# Side-chain replacements in a nanobody designed against a Schaalia cardiffensis protein

The target was the polymerase nucleotidyl transferase domain-containing protein of Schaalia cardiffensis.

Target sequence: MSTSTHLTPPVVMGEIMSRADEVRAIVRAHHGTGKIAVFGSQVTGKATKESDIDLLVEFGEGTSLLDVVAAEAELSELFGRPVDIMSFRASGYAADHARRQAVLLV

Starting nanobody, numbered sequentially like the target: QVQLVESGGGLVQAGGSLRLSCAASGATSTIKAMTWFRQAPGKEREFVAAVLTGFPETTYLPSVKGRFTISRDNAKNTVYLQMSSLKPEDTAVYYCGGATRSVLGNDELYNYWGQGTQVTVSS

Computed backbone of the complex, before any changes:
């Protein structure tokens, strides 16, 4: 039996986690390293079935903005809703906040 | 809604420099792409340079790469285009486009446009 309180993830969060291998494959096809995290409404518990999916993605050296645009499009197709990605290396308060709240995709 | 306002255009001699600014106001957190376009008389609007929110990478039209630099000041919600080594063929109205999705180059996918700022490079 569990010795800790288990937080049930939002419905969309559970779907994201269950498809982690597919997400990682798409990202790796576009120079991603495989390090991915979820942030935003999916993590705060305020997500609805119509909420965007916000992902932090680590991209390797030599990544272009074309890689980013393609990865977002393919991920959006996978989930049937918009996926917005942000680089783990992004700077600024919004990026720092996203990294602090993020839940790694395992 | 988002408003975009360009500034910094003008008349300059070939070889000169200009710095364009695109100040964003309103619901700026919805903007994922900020892009400079330009349009010369009788020509189609063409992509010049872009940044995406949350990514440090930049992308340029090949003919301006090495001469133009796009940069962003997130605190001011402003994107800049530093133009150097200007040539007469750079003469155009420069537009700032903003999109709520990560897009590059397809101007039909941009949600917001500034009024444009004229850049004229004399020979």

All structures and binding effects are computed estimates that would have to be confirmed by experiment.

## Mutant 1

The K32R+F55V+T59D+S102E variant was predicted to bind far more weakly than the incumbent (the best design so far, here the starting nanobody), and it had no reliable pose. Binder Phe55, in CDR2, had packed against target Phe59, Val68, Ile85, Met86 and Ser87, a surface that valine may cover poorly. The new acids were also plausible liabilities, since binder Thr59 had rested on hydrophobic target Leu65 and binder Ser102 had hydrogen-bonded to acidic target Glu72. Binder Lys32 had only grazed target Asp84.

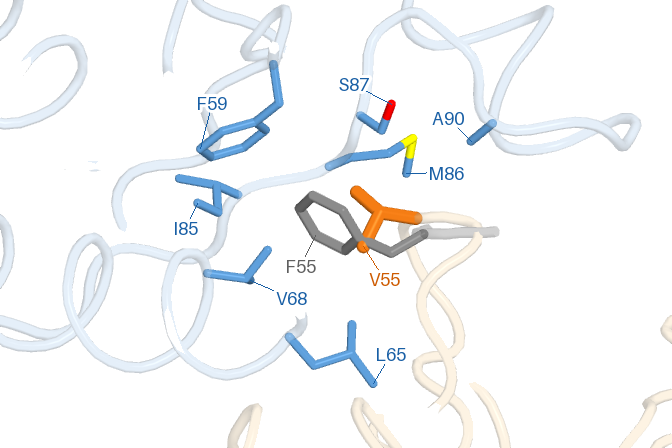
F55V, overlaid on the incumbent's pose near target Phe59, Val68, Ile85 and Met86, with the old side chain gray, the new one orange and target residues blue. In every panel, a dashed line is a polar contact in that particular model; the text follows the consensus of the predictions, so the two can differ.

## Mutant 2

With F55I+P56S+T59V+S102G in place, predicted binding was far weaker than for the incumbent. No dependable complex emerged. Glycine at binder position 102, in CDR3, lacked a hydroxyl for target Glu72, and replacing binder Pro56, marginally in contact with target Ser87, may have loosened CDR2. The replacements at 55 and 59 kept hydrophobic groups, and their individual effects were unresolved.

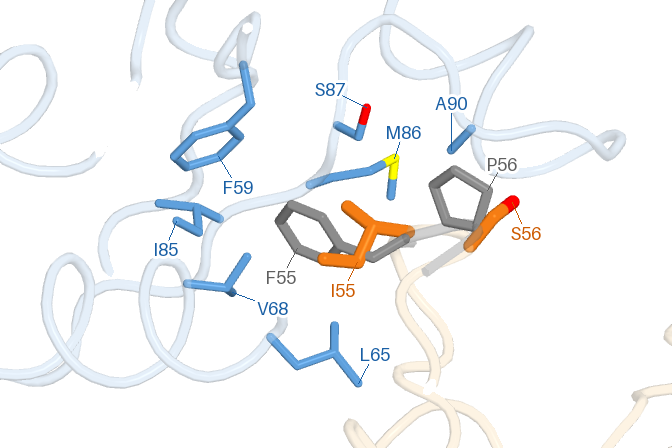
F55I and P56S, overlaid on the incumbent's pose near target Val68, Ile85, Met86 and Ser87.

## Mutant 3

R101P+S102G was computed to be highly unfavorable for binding. Binder Arg101 had formed salt bridges with target Asp52 and Asp84 and lain against target Pro82, while binder Ser102 had engaged target Glu72. Neither proline nor glycine could supply these polar interactions, which may explain why the pose became uncertain.

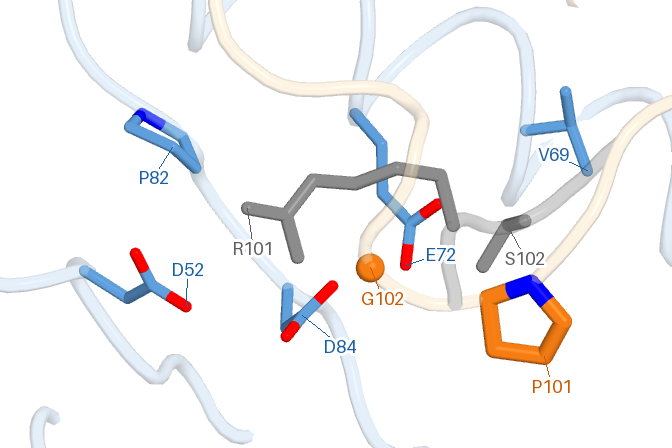
R101P and S102G, shown with target Asp52, Glu72, Pro82 and Asp84.

## Mutant 4

The R101G+L104S variant, modelled with the target, appeared to be a much weaker binder and could not be placed reliably. Besides losing the charge of Arg101, CDR3 lost Leu104, which had packed on the helical target residues Leu65, Leu66 and Val69. A small, polar serine probably suited that nonpolar surface poorly.

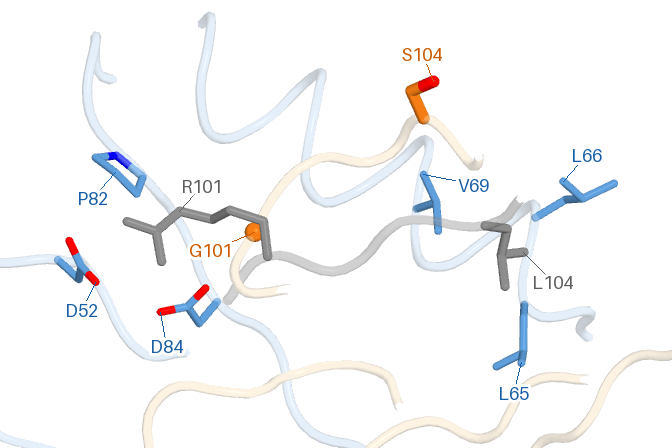
L104S and R101G, overlaid on the incumbent's pose near target Asp52, Leu65, Leu66, Val69 and Asp84.

## Mutant 5

The K32N+T59W variant was a far weaker predicted binder than the incumbent, with no well-defined pose. Tryptophan may have been too bulky where binder Thr59 had met target Leu65. Alternatively, the positive charge of Lys32, in CDR1, may have mattered more than its slight contact with target Asp84 suggested.

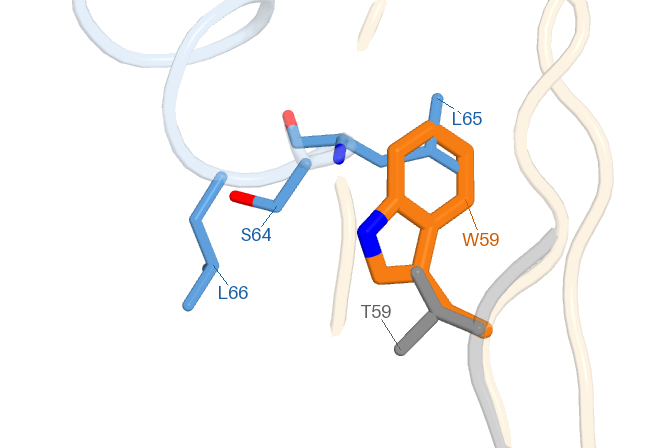
T59W, overlaid on the incumbent's pose near target Ser64, Leu65 and Leu66.

## Mutant 6

With T53N+R101I in place, computed binding fell far below that of the incumbent, and the placement was unreliable. Binder Thr53 had made no persistent target contact, so the likelier cause lay at binder position 101. Isoleucine offered a nonpolar surface for target Pro82 but no charge for target Asp52 and Asp84.

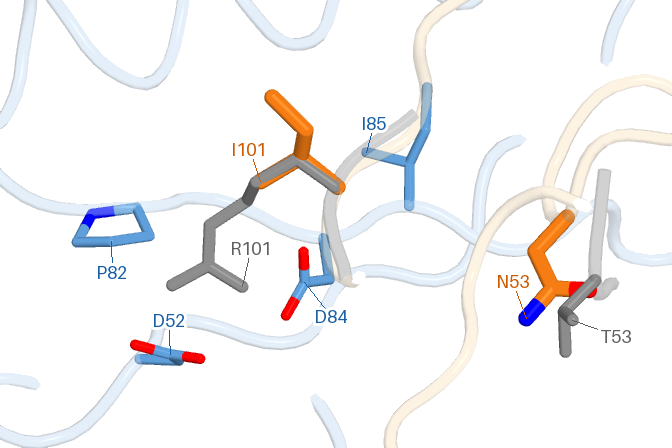
R101I and T53N, overlaid on the incumbent's pose near target Asp52, Pro82, Asp84 and Ile85.

## Mutant 7

A33L+R101G+S102G+G105I was predicted to be strongly unfavorable for binding. No credible pose was found. The adjacent glycines removed the CDR3 side chains that had engaged target Asp52, Asp84 and Glu72, and probably made the loop more flexible. Binder Ala33 and Gly105 had lacked stable target contacts, leaving the effect of enlarging them unclear.

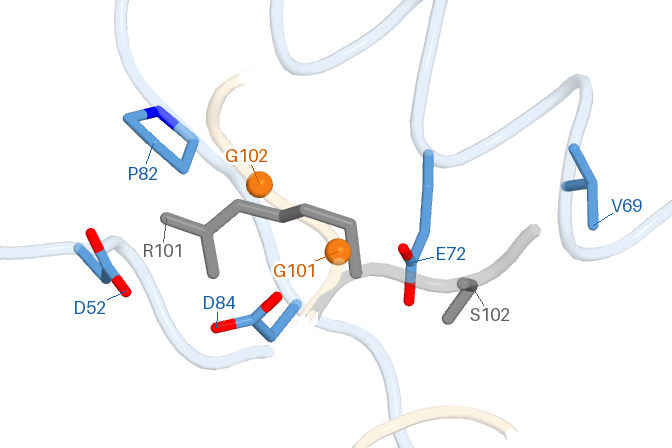
R101G and S102G, overlaid on the incumbent's pose near target Asp52, Glu72, Pro82 and Asp84.

## Mutant 8

In the modelled complex, the R101G+G105Y variant seemed a weaker binder than the incumbent. Its pose was again doubtful, consistent with the loss of the salt bridges from binder Arg101 to target Asp52 and Asp84. The decline was milder than in the other R101G mutants, perhaps because binder Ser102 and Leu104 both remained. No contact could be assigned to the new tyrosine.

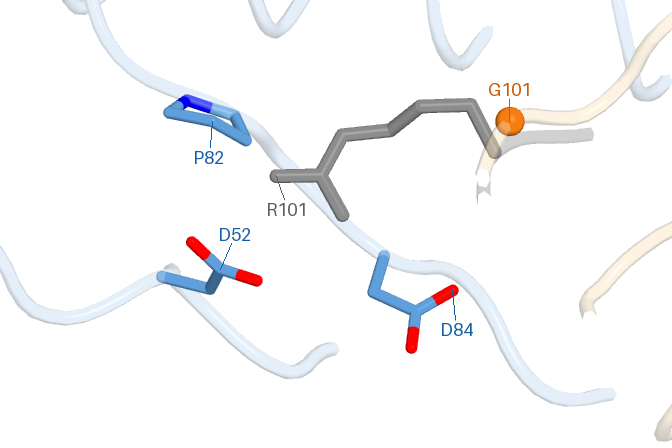
R101G, shown with target Asp52, Pro82 and Asp84.

## Mutant 9

The F55I+E108G variant was predicted to bind far more strongly than the incumbent, and it took over that role. Binder Ile55 retained the packing on target Val68, Ile85, Met86 and Ser87, exchanging target Phe59 for Leu65. Binder Pro56 now packed on target Ser87 and Arg89, whereas binder Glu57 no longer packed on target Leu65.

The branched aliphatic side chain may have fitted this largely hydrophobic site better than the aromatic ring. However, E108G could also have contributed by altering CDR3 flexibility or charge, although neither residue at binder position 108 held a lasting target contact. The presence of F55I in mutant 2 suggested that its companions had caused that earlier loss.

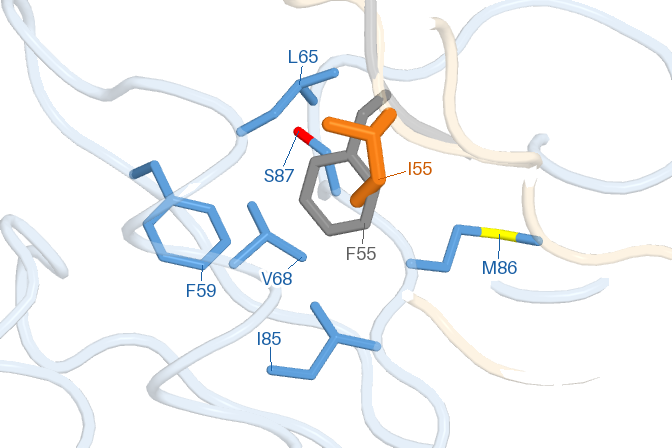
F55I, shown with target Phe59, Leu65, Val68, Ile85, Met86 and Ser87.

## Mutant 10

With L52T+R101K added to the new incumbent, binding was expected to be much weaker, and no reliable pose remained. Binder Leu52 had packed on target Leu65 and Val68, which the shorter, more polar threonine probably covered less well. In this incumbent, binder Arg101 packed on target Pro82 without its earlier salt bridges. Lysine kept the charge but lacked the flat guanidinium group.

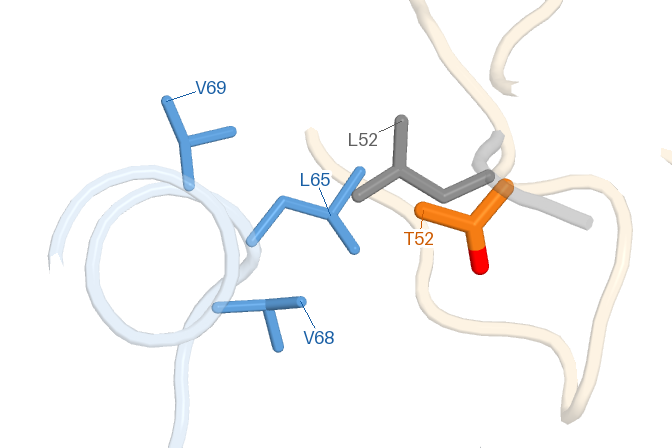
L52T, overlaid on the incumbent's pose near target Leu65, Val68 and Val69.

## Mutant 11

E57H+R101M+S102G+V103E was highly unfavorable for predicted binding and left the complex ill-defined. The replacements altered binder Glu57, which had rested on target Thr63, and Arg101, which had rested on target Pro82. They also removed the hydroxyl of binder Ser102 that bonded to target Glu72. Binder Val103, lightly touching target Val69, became an acid, plausibly a poor neighbor for a helix bearing nonpolar and acidic side chains.

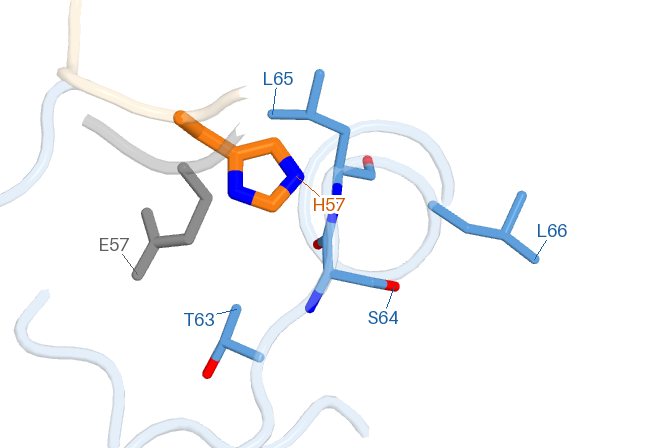
E57H, overlaid on the incumbent's pose near target Thr63, Ser64, Leu65 and Leu66.

## Mutant 12

Modelled against the target, the V51L+L104S variant appeared to bind far more weakly, without a trustworthy pose. Binder Val51 had only brushed target Leu65, whereas binder Leu104 had packed on target Leu65 and Leu66. Together with mutant 4, this pointed to a need for hydrophobic bulk at 104, although V51L might also have disturbed CDR2.

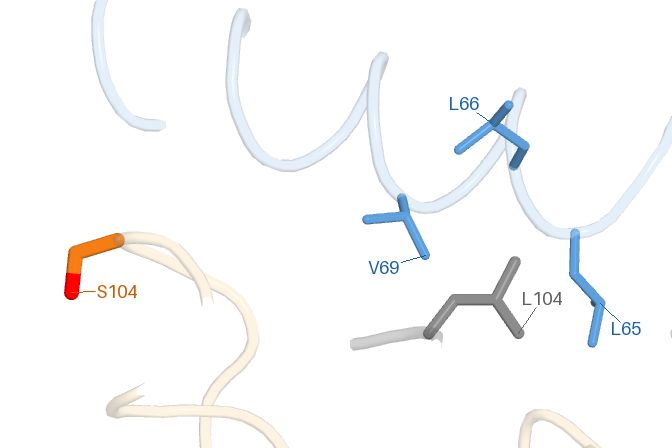
L104S, overlaid on the incumbent's pose near target Leu65, Leu66 and Val69.

## Mutant 13

The G54F+R101S variant was computed to be a much weaker binder than the incumbent, and its position was uncertain. Binder Gly54 had formed a main-chain hydrogen bond with the backbone of target Ser87, in a strand. Such a close approach may leave little room for a phenyl ring. Serine at binder position 101 was probably also too short to preserve the packing on target Pro82.

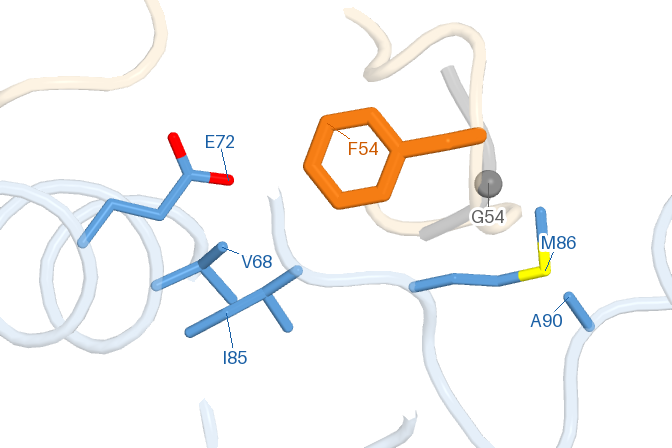
G54F, overlaid on the incumbent's pose near target Val68, Glu72, Ile85 and Met86.

## Mutant 14

With K32S+T53S+P56K+L104I in place, modelled binding was far weaker than for the incumbent. No convincing pose was obtained. Binder Lys32 had by now formed a salt bridge with target Glu72 and a hydrogen bond to the backbone of target Ile85, both probably beyond the reach of serine. P56K put a positive charge where proline had packed on target Ser87 and Arg89, risking repulsion. The milder replacements affected binder Thr53, at the edge of target Ile85, and binder Leu104, on target Leu65 and Leu66.

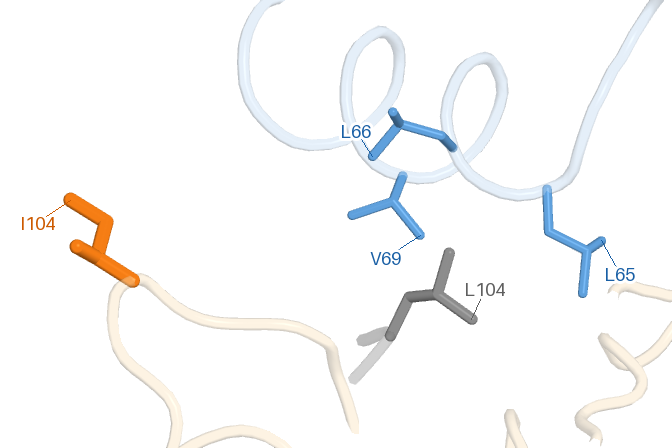
L104I, overlaid on the incumbent's pose near target Leu65, Leu66 and Val69.

## Mutant 15

L52M+G54D+E57L+R101K was predicted to be very unfavorable for binding, and the pose was unresolved. As in mutant 13, a side chain at binder position 54 may have disrupted the backbone pairing with target Ser87. The other replacements changed the groups lying on target Leu65 and Val68 (binder Leu52), Thr63 (binder Glu57) and Pro82 (binder Arg101), so no single cause could be isolated.

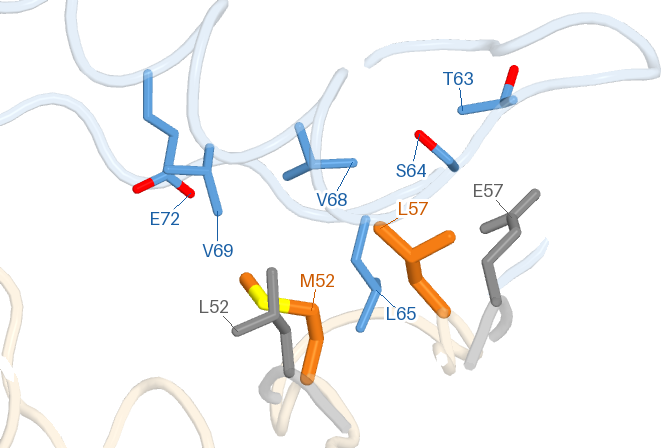
E57L and L52M, overlaid on the incumbent's pose near target Thr63, Ser64, Leu65 and Val68.

## Mutant 16

The I55V+R101N variant seemed a far weaker binder when modelled with the target, and it lacked a dependable pose. Valine, one carbon smaller than binder Ile55, may have underfilled the site formed by target Leu65, Val68, Ile85, Met86 and Ser87. Asparagine simultaneously removed the length and charge of binder Arg101 beside target Pro82, and either change could have sufficed.

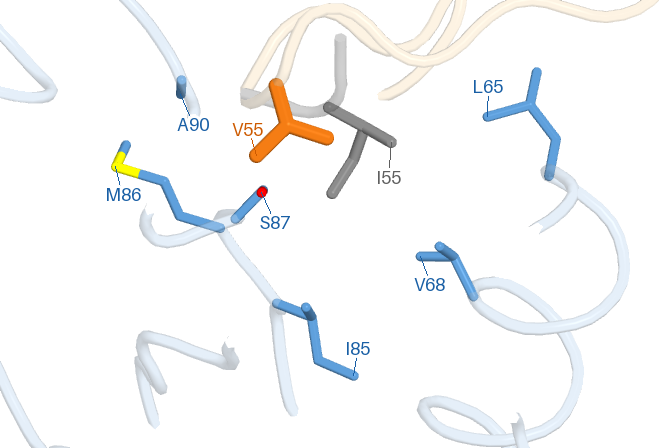
I55V, overlaid on the incumbent's pose near target Leu65, Val68, Ile85 and Met86.

## Mutant 17

The L52Y+T58N+V103R+L104S variant was expected to bind much more weakly than the incumbent and gave no secure placement. Both binder leucines that had packed on target Leu65 were replaced, Leu52 by a larger aromatic residue and Leu104 by a small polar one, probably spoiling the fit to the helix. Binder Thr58 and Val103 had made only glancing contacts with target Leu65 and Val69, respectively.

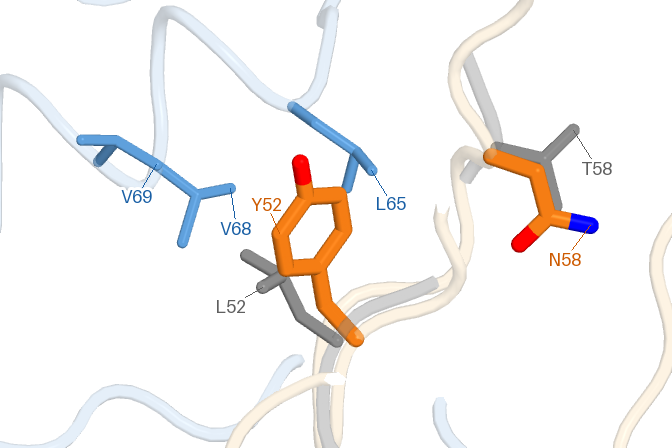
L52Y and T58N, overlaid on the incumbent's pose near target Leu65, Val68 and Val69.

## Mutant 18

With A33S+A50V+T53S+G105E in place, predicted binding was stronger than for the incumbent, and all four replacements were retained. Binder Val50 only grazed target Leu65, as alanine had, and binder Ser53 lost the faint contact of threonine with target Ile85. Binder positions 33 and 105 still had no consistent target contact.

Elsewhere, binder Glu57 gained packing on target Ser64 and Leu65, while binder Leu52 withdrew from target Val68 and binder Ile55 from target Ser87. The replaced residues' own contacts did not explain the gain, which may have reflected a subtle repositioning of the loops.

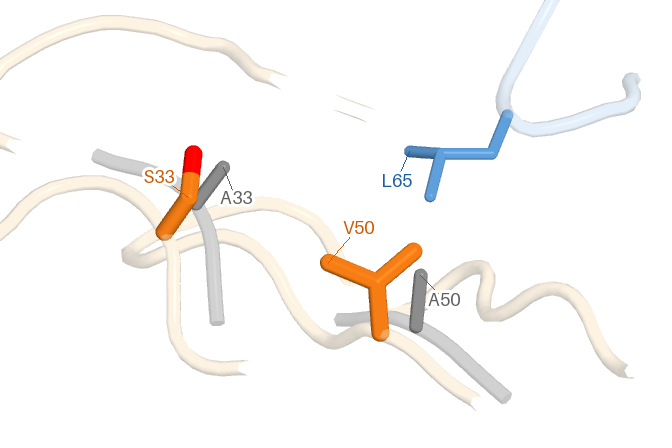
A50V and A33S, shown with target Leu65.

## The final design and the target's preferences

The best design overall was mutant 18, carrying A33S+A50V+T53S+F55I+G105E+E108G relative to the start. It was predicted to bind far better than the starting nanobody, with a confidently modelled interface.

Final sequence: QVQLVESGGGLVQAGGSLRLSCAASGATSTIKSMTWFRQAPGKEREFVAVVLSGIPETTYLPSVKGRFTISRDNAKNTVYLQMSSLKPEDTAVYYCGGATRSVLENDGLYNYWGQGTQVTVSS

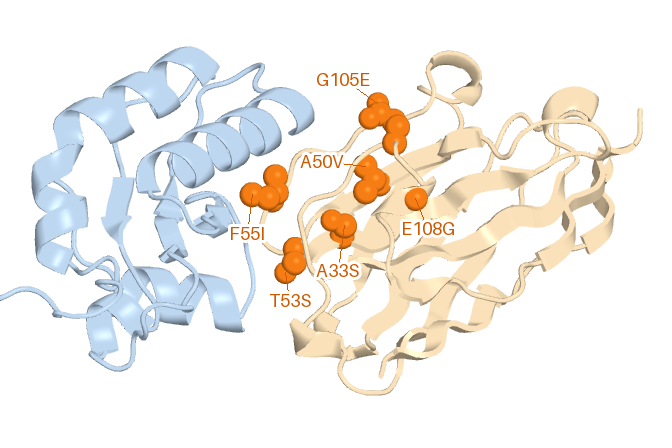
The whole final complex, with the target pale blue, the binder pale orange and side chains that differ from the start as orange spheres.

The predictions favored aliphatic side chains against the target's hydrophobic helix and neighboring strand. In the final model, binder Leu52, Ile55, Thr59 and Leu104 converged on target Leu65. Ile55 also reached target Val68, Ile85 and Met86, and Leu104 reached target Leu66 and Val69. Binder Gly54 paired with the backbone of target Ser87, and binder Pro56 packed on target Ser87 and Arg89.

Around this core, the models favored complementary polar groups. Binder Lys32 formed a salt bridge with target Asp84 and bonded to the backbone of target Ile85. Binder Arg101 paired with target Asp52 and lay on Pro82, binder Ser102 hydrogen-bonded to target Glu72, and binder Glu57 paired with target Arg89.

Because replacements were always tested in combination, these preferences remained inferences. The predictions argued against replacing binder Arg101, even with lysine, and against altering Lys32, Leu52 or Ser102. They likewise disfavored a side chain at binder position 54, valine at 55, an acidic or bulky residue at 59, and serine at 104.